# Fitting a minibinder to a helix of Brevibacterium TetR

A tyrosine stands out at this site on the regulatory protein TetR from Brevibacterium, offering both an aromatic ring and a hydrogen-bonding hydroxyl from the side of a helix.

Target sequence: MARKSAAVRREEILAATVEEIEATGLRALRVSDVAARLGLSASLVIYHFETKEALVAEAFDFAGRQDIDRARELAAGTASAGTDAPHDGGGDATTGAASARGSGSALQRLRDVVGWYLPSGSSRSWKIWIDAWSAGLFDAGLRATFAALDREWKSILVHLMDEAIAAGECTAPEGGTASGATRVLAFLDGLAIQVMVNSETVDTEALSTWVDDFLTRELG

Starting minibinder, 63 residues: MRDYTPRQRRILERAKREVRDMAGDEPLDDAEAERRARRLFRLLRANGLAKAIYGDDYRDLLD

A model of the two together, with the target as the first chain:
Amino acid sequence: MARKSAAVRREEILAATVEEIEATGLRALRVSDVAARLGLSASLVIYHFETKEALVAEAFDFAGRQDIDRARELAAGTASAGTDAPHDGGGDATTGAASARGSGSALQRLRDVVGWYLPSGSSRSWKIWIDAWSAGLFDAGLRATFAALDREWKSILVHLMDEAIAAGECTAPEGGTASGATRVLAFLDGLAIQVMVNSETVDTEALSTWVDDFLTRELG
Amino acid sequence: MRDYTPRQRRILERAKREVRDMAGDEPLDDAEAERRARRLFRLLRANGLAKAIYGDDYRDLLD
């Protein structure tokens, strides 16, 4: 029985917190339930994080950073959409085989990031984020975490748009790439809410078309 | 820290053991373990966990 490093222990607690929020919602979350999930004492969890609010904020930062890391891999063309997962969606925008090597045009990589951002048939990630956004209306620490993650998402989109414009693949959006990235994220967030909250009125095939149309209007 | 009742000493010693376990290989002298134990107790109280862990006497232990 090996003693784990403090960093490994923290990550386990953060991951368990995300799982507990998925299972019971953020409002019902208790530190003791997180601790029980890992066979740890509530004292240990509180010693590391000090408050439930800090634990929650760090858990969402942890989860959001994982998403950001994946998105940055897609944006750089280093992430293979072709992990041979049974998932058959893999951003195959054409016959796709060639772009699956992860070296597609900047505009294609932008489409890959955007497509990955949307709900893909699992509601797990978006359910907890919508829950957290609601909580963030009344929790400044959680809002600060969201602002930091939002800046990272916008940075990814801006860099891809700038690269695509420089390569002659599209034109600059109205107001510049920062404004365009904000509008893209606002659109995607609204679509995610529609999928998660009003699912009976949204078709996954329609989402792809709506996103493609929106990006075409934004980037010419 | 002044004289504690026997029950208060047991609670303090339990918290000190927890703090030493959390410190891993870092050796803590008794004064440092006590400082961290008091901090842990205050955190647990602020988070509504002290009563469940230490019982009804927690209120006055480390004020």

Every structure and binding outcome here was predicted, with no affinity measurement behind it.

At the start, binder Met22 and Leu40 lay against that tyrosine, Tyr47, while binder Leu43, Leu44, Asn47 and Leu49 gathered around its neighbour, Ile46. Each round altered the best design so far, the incumbent, and was compared with it.

## Round 1: N47E

N47E raised predicted affinity and was kept. On binder helix 2, asparagine had hydrogen-bonded to the backbone of target Glu50 and Lys52. Glutamate retained the Lys52 bond and Ile46 contact and added packing against Thr51, despite approaching the like charge of Glu53. Elsewhere, binder Arg36 bonded to target Tyr47, Leu49 reached target Val31, and Leu40 traded target Ser43 for Ile46, so the benefit may have been distributed.

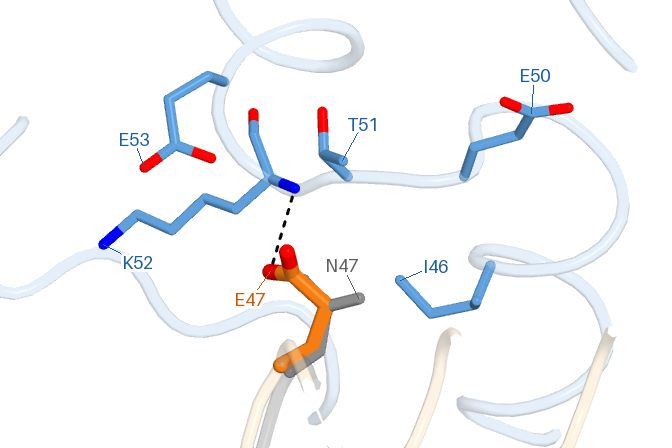
N47E, with the old side chain gray, the new one orange, and target Ile46, Glu50, Thr51, Lys52 and Glu53 blue. Dashes in these pictures mark polar contacts in a single prediction; the text goes by what most predictions agree on, which may be fewer bonds.

## Round 2: E47G and L49F

E47G with L49F gave a far poorer predicted binder, which could not be placed reliably. Glycine removed the side chain that reached target Thr51 and Lys52, and phenylalanine may have crowded target Val31 and Ile46, where binder Leu49 had fitted from helix 3.

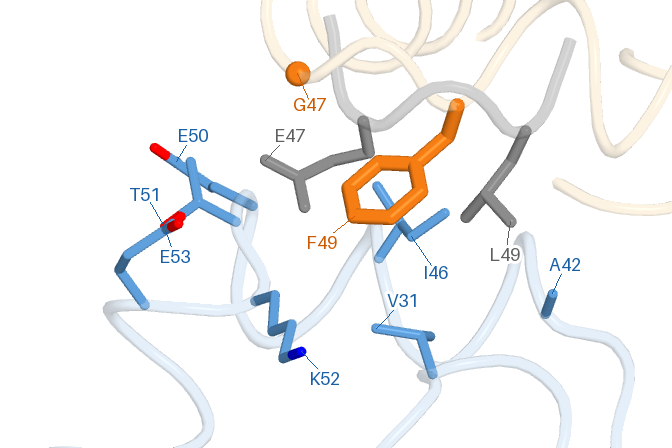
E47G and L49F beside target Val31, Ile46, Thr51 and Lys52.

## Round 3: E18D and M22A

With E18D and M22A, predicted binding improved, and both helix 1 substitutions were carried forward. Binder residue 18 only grazed target Ser43 in either form. Ala22 kept methionine's contacts with target Leu44 and Tyr47 but gave up Ser43. A small side chain may let the helices sit together more comfortably, though neither change was tested alone.

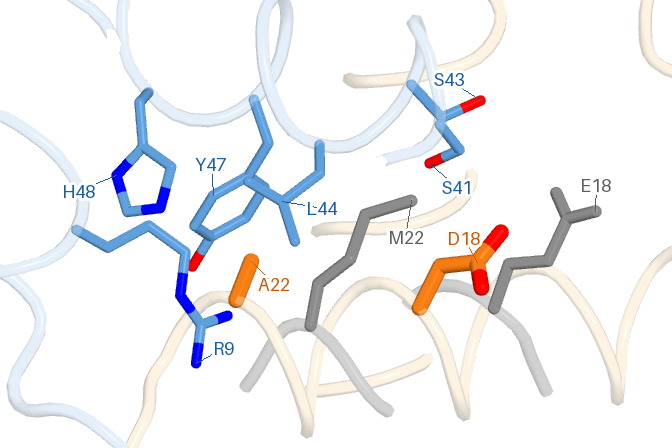
E18D and M22A near target Ser43, Leu44 and Tyr47.

## Round 4: L43F and L49F

Predicted affinity fell sharply with L43F and L49F, and no dependable binding arrangement emerged. Both binder leucines had touched target Ile46, with Leu43 also against target Glu50. Two rigid rings were perhaps too bulky for that space.

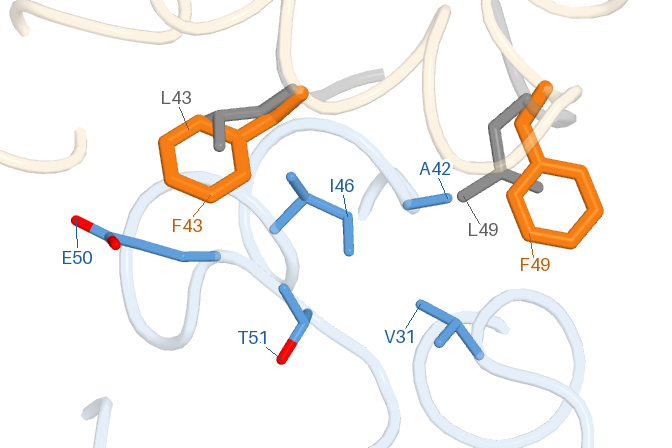
L43F and L49F laid onto the earlier pose, with target Val31, Ile46 and Glu50.

## Round 5: R36F and L49F

The R36F and L49F variant scored far below the incumbent, and its position on the target was uncertain. Phenylalanine cannot supply the hydrogen bond that binder Arg36 made to target Tyr47, but the accompanying ring at binder position 49 could equally have been responsible.

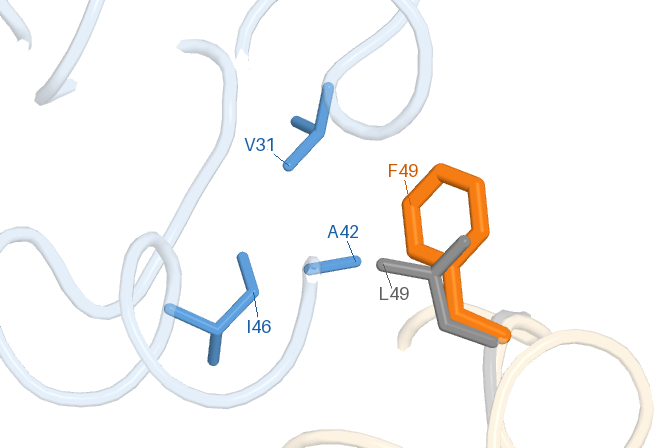
L49F laid onto the earlier pose, beside target Val31, Ala42 and Ile46.

## Round 6: L44I and L49F

L44I with L49F greatly reduced predicted binding, again leaving no trustworthy pose. Binder Leu44 had rested on target Ser43 and Ile46, and isoleucine, branching nearer the backbone, might fit less well. Still, four different pairings had now fared badly with L49F, making it the likeliest cause, though it was never isolated.

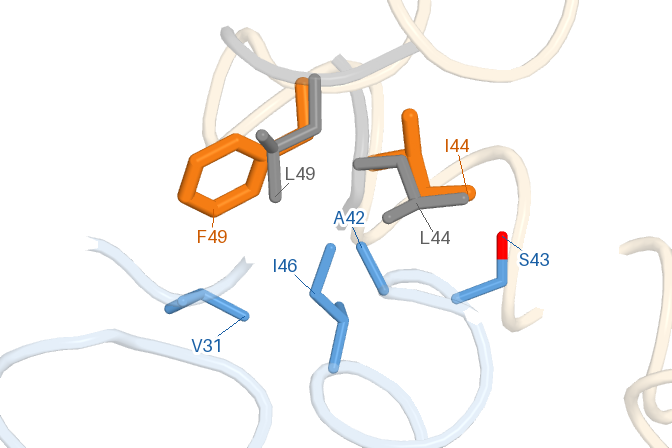
L44I and L49F with target Val31, Ala42, Ser43 and Ile46.

## Round 7: A23E

A23E left predicted binding essentially unchanged, so the incumbent stayed. Alanine on binder helix 1 had scarcely reached target Tyr47, whereas glutamate lay against it and formed a hydrogen bond. The cost of ordering and partly desolvating a charged side chain may have cancelled that gain.

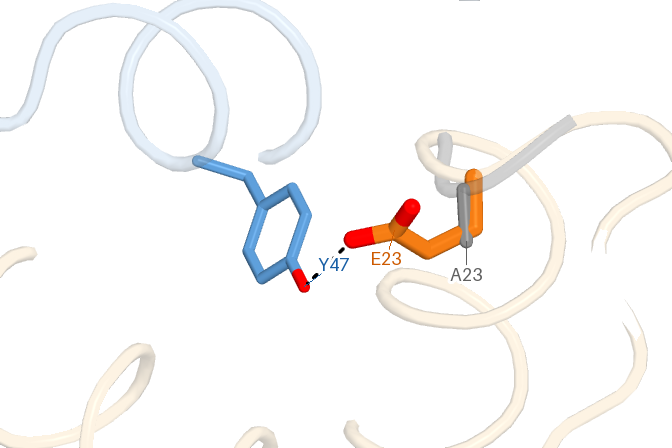
A23E beside target Tyr47.

## Round 8: V19N and D21E

V19N and D21E together made a much poorer predicted binder, without a reliable placement. Binder Val19 had presented a nonpolar surface to target Tyr47, while Asp21 only brushed target Arg9 and Leu44. Putting a polar amide against the ring seems the more disruptive change, but the pair cannot settle that.

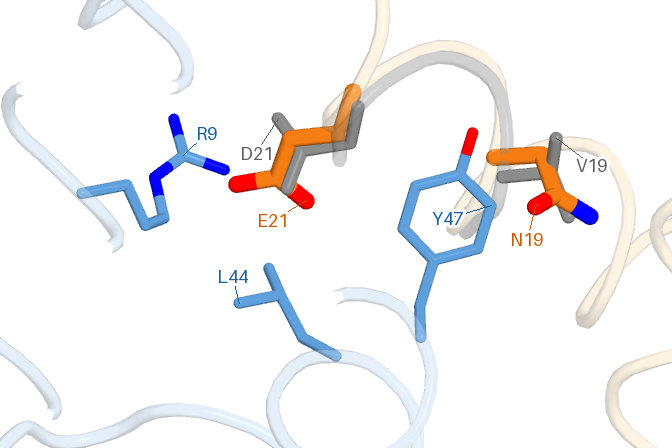
V19N and D21E laid onto the earlier pose, with target Arg9, Leu44 and Tyr47.

## Round 9: L43N and D56P

Predicted affinity rose with L43N and D56P, giving a new incumbent. Binder Asn43 kept leucine's contact with target Glu50 but not Ile46, and residue 56, in helix 4, had no persistent target contact before or after. The backbone of binder Ala22 gained a hydrogen bond to target His48, while Leu49 came off target Ile46. An amide may suit the charged surroundings of Glu50, or proline may have adjusted the fold.

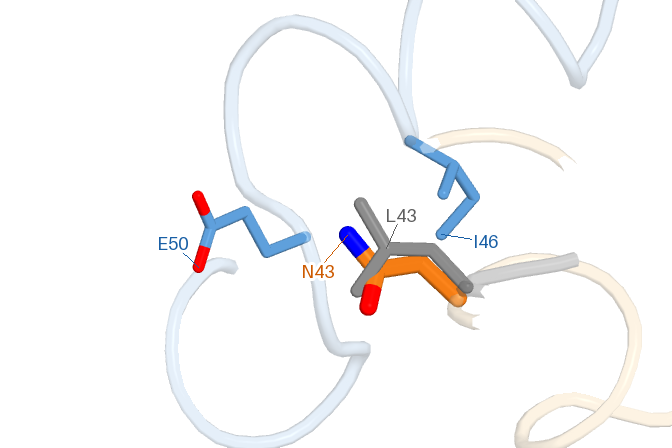
L43N beside target Ile46 and Glu50.

## Round 10: R39S and E47R

R39S with E47R scored far below the incumbent, and the complex could not be modelled with confidence. Binder Arg39 had only skimmed target Glu50, though serine removed a complementary charge. Binder Glu47 had engaged target Thr51 and the Lys52 backbone, and arginine cannot replace a carboxylate as a hydrogen-bond acceptor, which may have mattered more than any attraction to target Glu53.

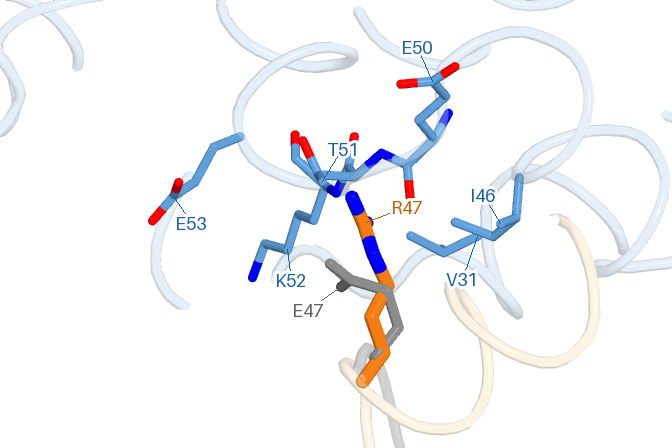
E47R laid onto the earlier pose, near target Thr51, Lys52 and Glu53.

## Round 11: A23E and L62P

A23E with L62P produced a better predicted binder, and both were retained. Binder Glu23 again turned a glancing contact with target Tyr47 into packing and a hydrogen bond, while loop residue 62 made no lasting target contact. Binder Leu49 regained target Ile46 and Ile53 met target Ser43, but hydrogen bonds from binder Ala22 to target His48 and binder Tyr54 to target Ser43 disappeared. Since A23E alone had been neutral, the proline or the changed background may have contributed.

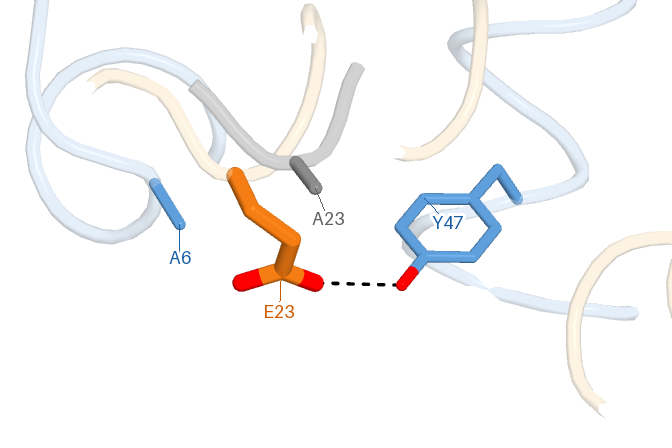
A23E with target Ala6 and Tyr47.

## Round 12: D3N and V19A

Predicted affinity was lower with D3N and V19A. Binder loop residue 3 had no stable target contact in either form. Ala19 still touched target Tyr47, but with two fewer carbons than valine it probably covered less of the ring.

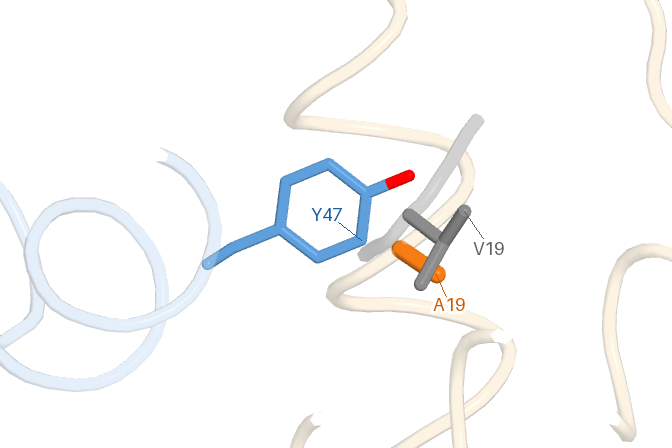
V19A beside target Tyr47.

## Round 13: V19A and D60P

V19A with D60P reduced predicted binding severely. Binder Ala19 remained against target Tyr47, but the binder shifted and its Arg39 lost a salt bridge to target Glu50. Binder residue 60 had no steady hold on the target, so any effect of proline in helix 4 was presumably indirect.

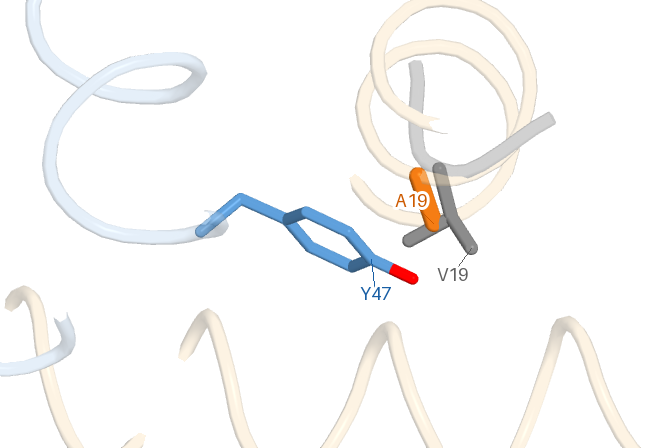
V19A and the neighbouring target Tyr47.

## Round 14: Q8E and V19A

With Q8E and V19A, predicted affinity fell steeply and the pose became uncertain. Binder Gln8, on helix 1, had made no consistent target contact, so suspicion again rested on trimming valine beside target Tyr47, although the added charge could have contributed.

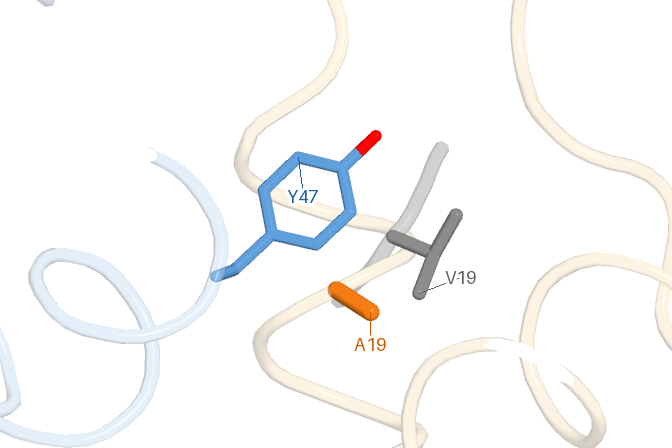
V19A shown with target Tyr47.

## Round 15: D18E and E23A

D18E and E23A, both reversions, scored about level with the incumbent and were not adopted. Binder residue 18 had no persistent contact either way. Ala23 gave up the hydrogen bond and most of the contact with target Tyr47, while binder Glu47 no longer sat close to target Glu53. As in round 7, the Glu23 bond seemed to count for little.

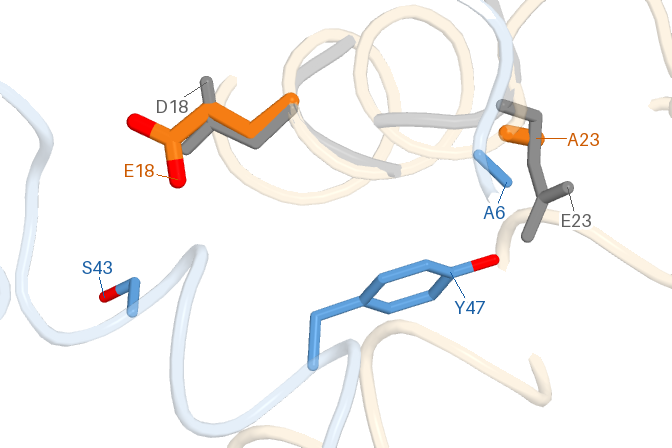
D18E and E23A near target Ala6, Ser43 and Tyr47.

## Round 16: V19A

V19A alone made a far poorer predicted binder. Alanine still met target Tyr47, so the mere presence of a contact did not explain the result; valine's branched surface probably fits the ring more fully. This substitution could account for the losses in rounds 12 to 14, though the contacts do not show why round 12 was milder.

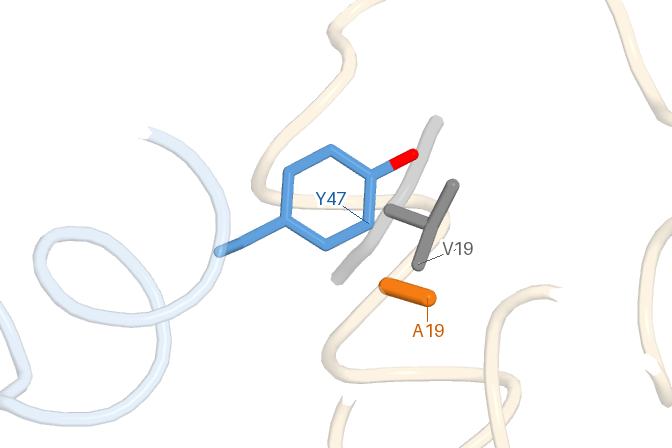
The single substitution V19A beside target Tyr47.

## Round 17: D21A and E23Y

Predicted affinity was much lower with D21A and E23Y. Binder Ala21 lost aspartate's salt bridge to target Arg3, and Tyr23 hardly reached target Tyr47, where glutamate had bonded. Binder Ala22 gained contact with target Leu44, while Ile53 left target Ser43. Because position 23 had tolerated alanine, the lost salt bridge is a plausible cause, but tyrosine's bulk cannot be excluded.

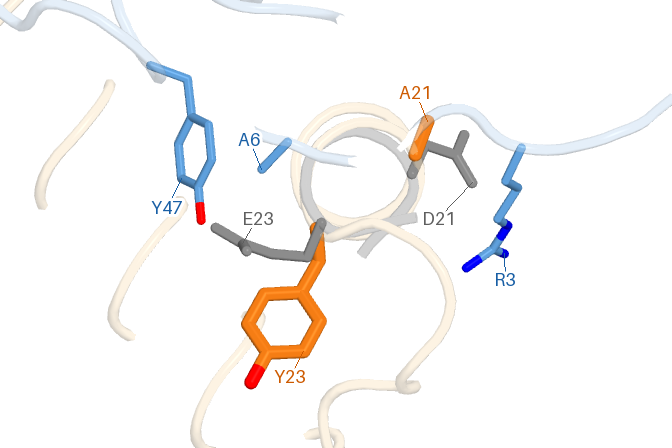
D21A and E23Y with target Arg3, Ala6 and Tyr47.

## The final design and what the target wants

The best design came from round 11 and carried E18D, M22A, A23E, L43N, N47E, D56P and L62P. It was a far better predicted binder than the start, with a confidently modelled interface.

Final sequence: MRDYTPRQRRILERAKRDVRDAEGDEPLDDAEAERRARRLFRNLRAEGLAKAIYGPDYRDLPD

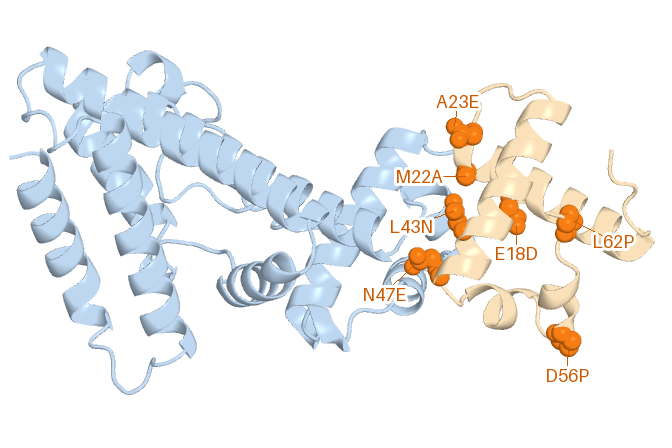
The final complex, with the target pale blue, the binder pale orange, and side chains that differ from the start as orange spheres.

The predictions favor a binder that surrounds target Tyr47. The clearest preference is for valine's branched, nonpolar side chain at binder position 19, accompanied by a small Ala22, Leu40 and a hydrogen bond from Arg36. Either alanine or glutamate serves at position 23. Alongside, aliphatic binder residues Leu44, Leu49 and Ile53 cover the patch formed by target Val31, Ala42, Ser43 and Ile46.

At the rim, the favored design is polar: binder Asp21 pairs with target Arg3, binder Arg39 and Asn43 meet target Glu50, and binder Glu47 bonds to the target Lys52 backbone. The predictions argue directly against shrinking binder Val19. On the weaker evidence of paired substitutions, they also discourage phenylalanine around target Ile46, particularly at binder position 49, a polar residue at 19, glycine or arginine at 47, and removing the carboxylate at 21.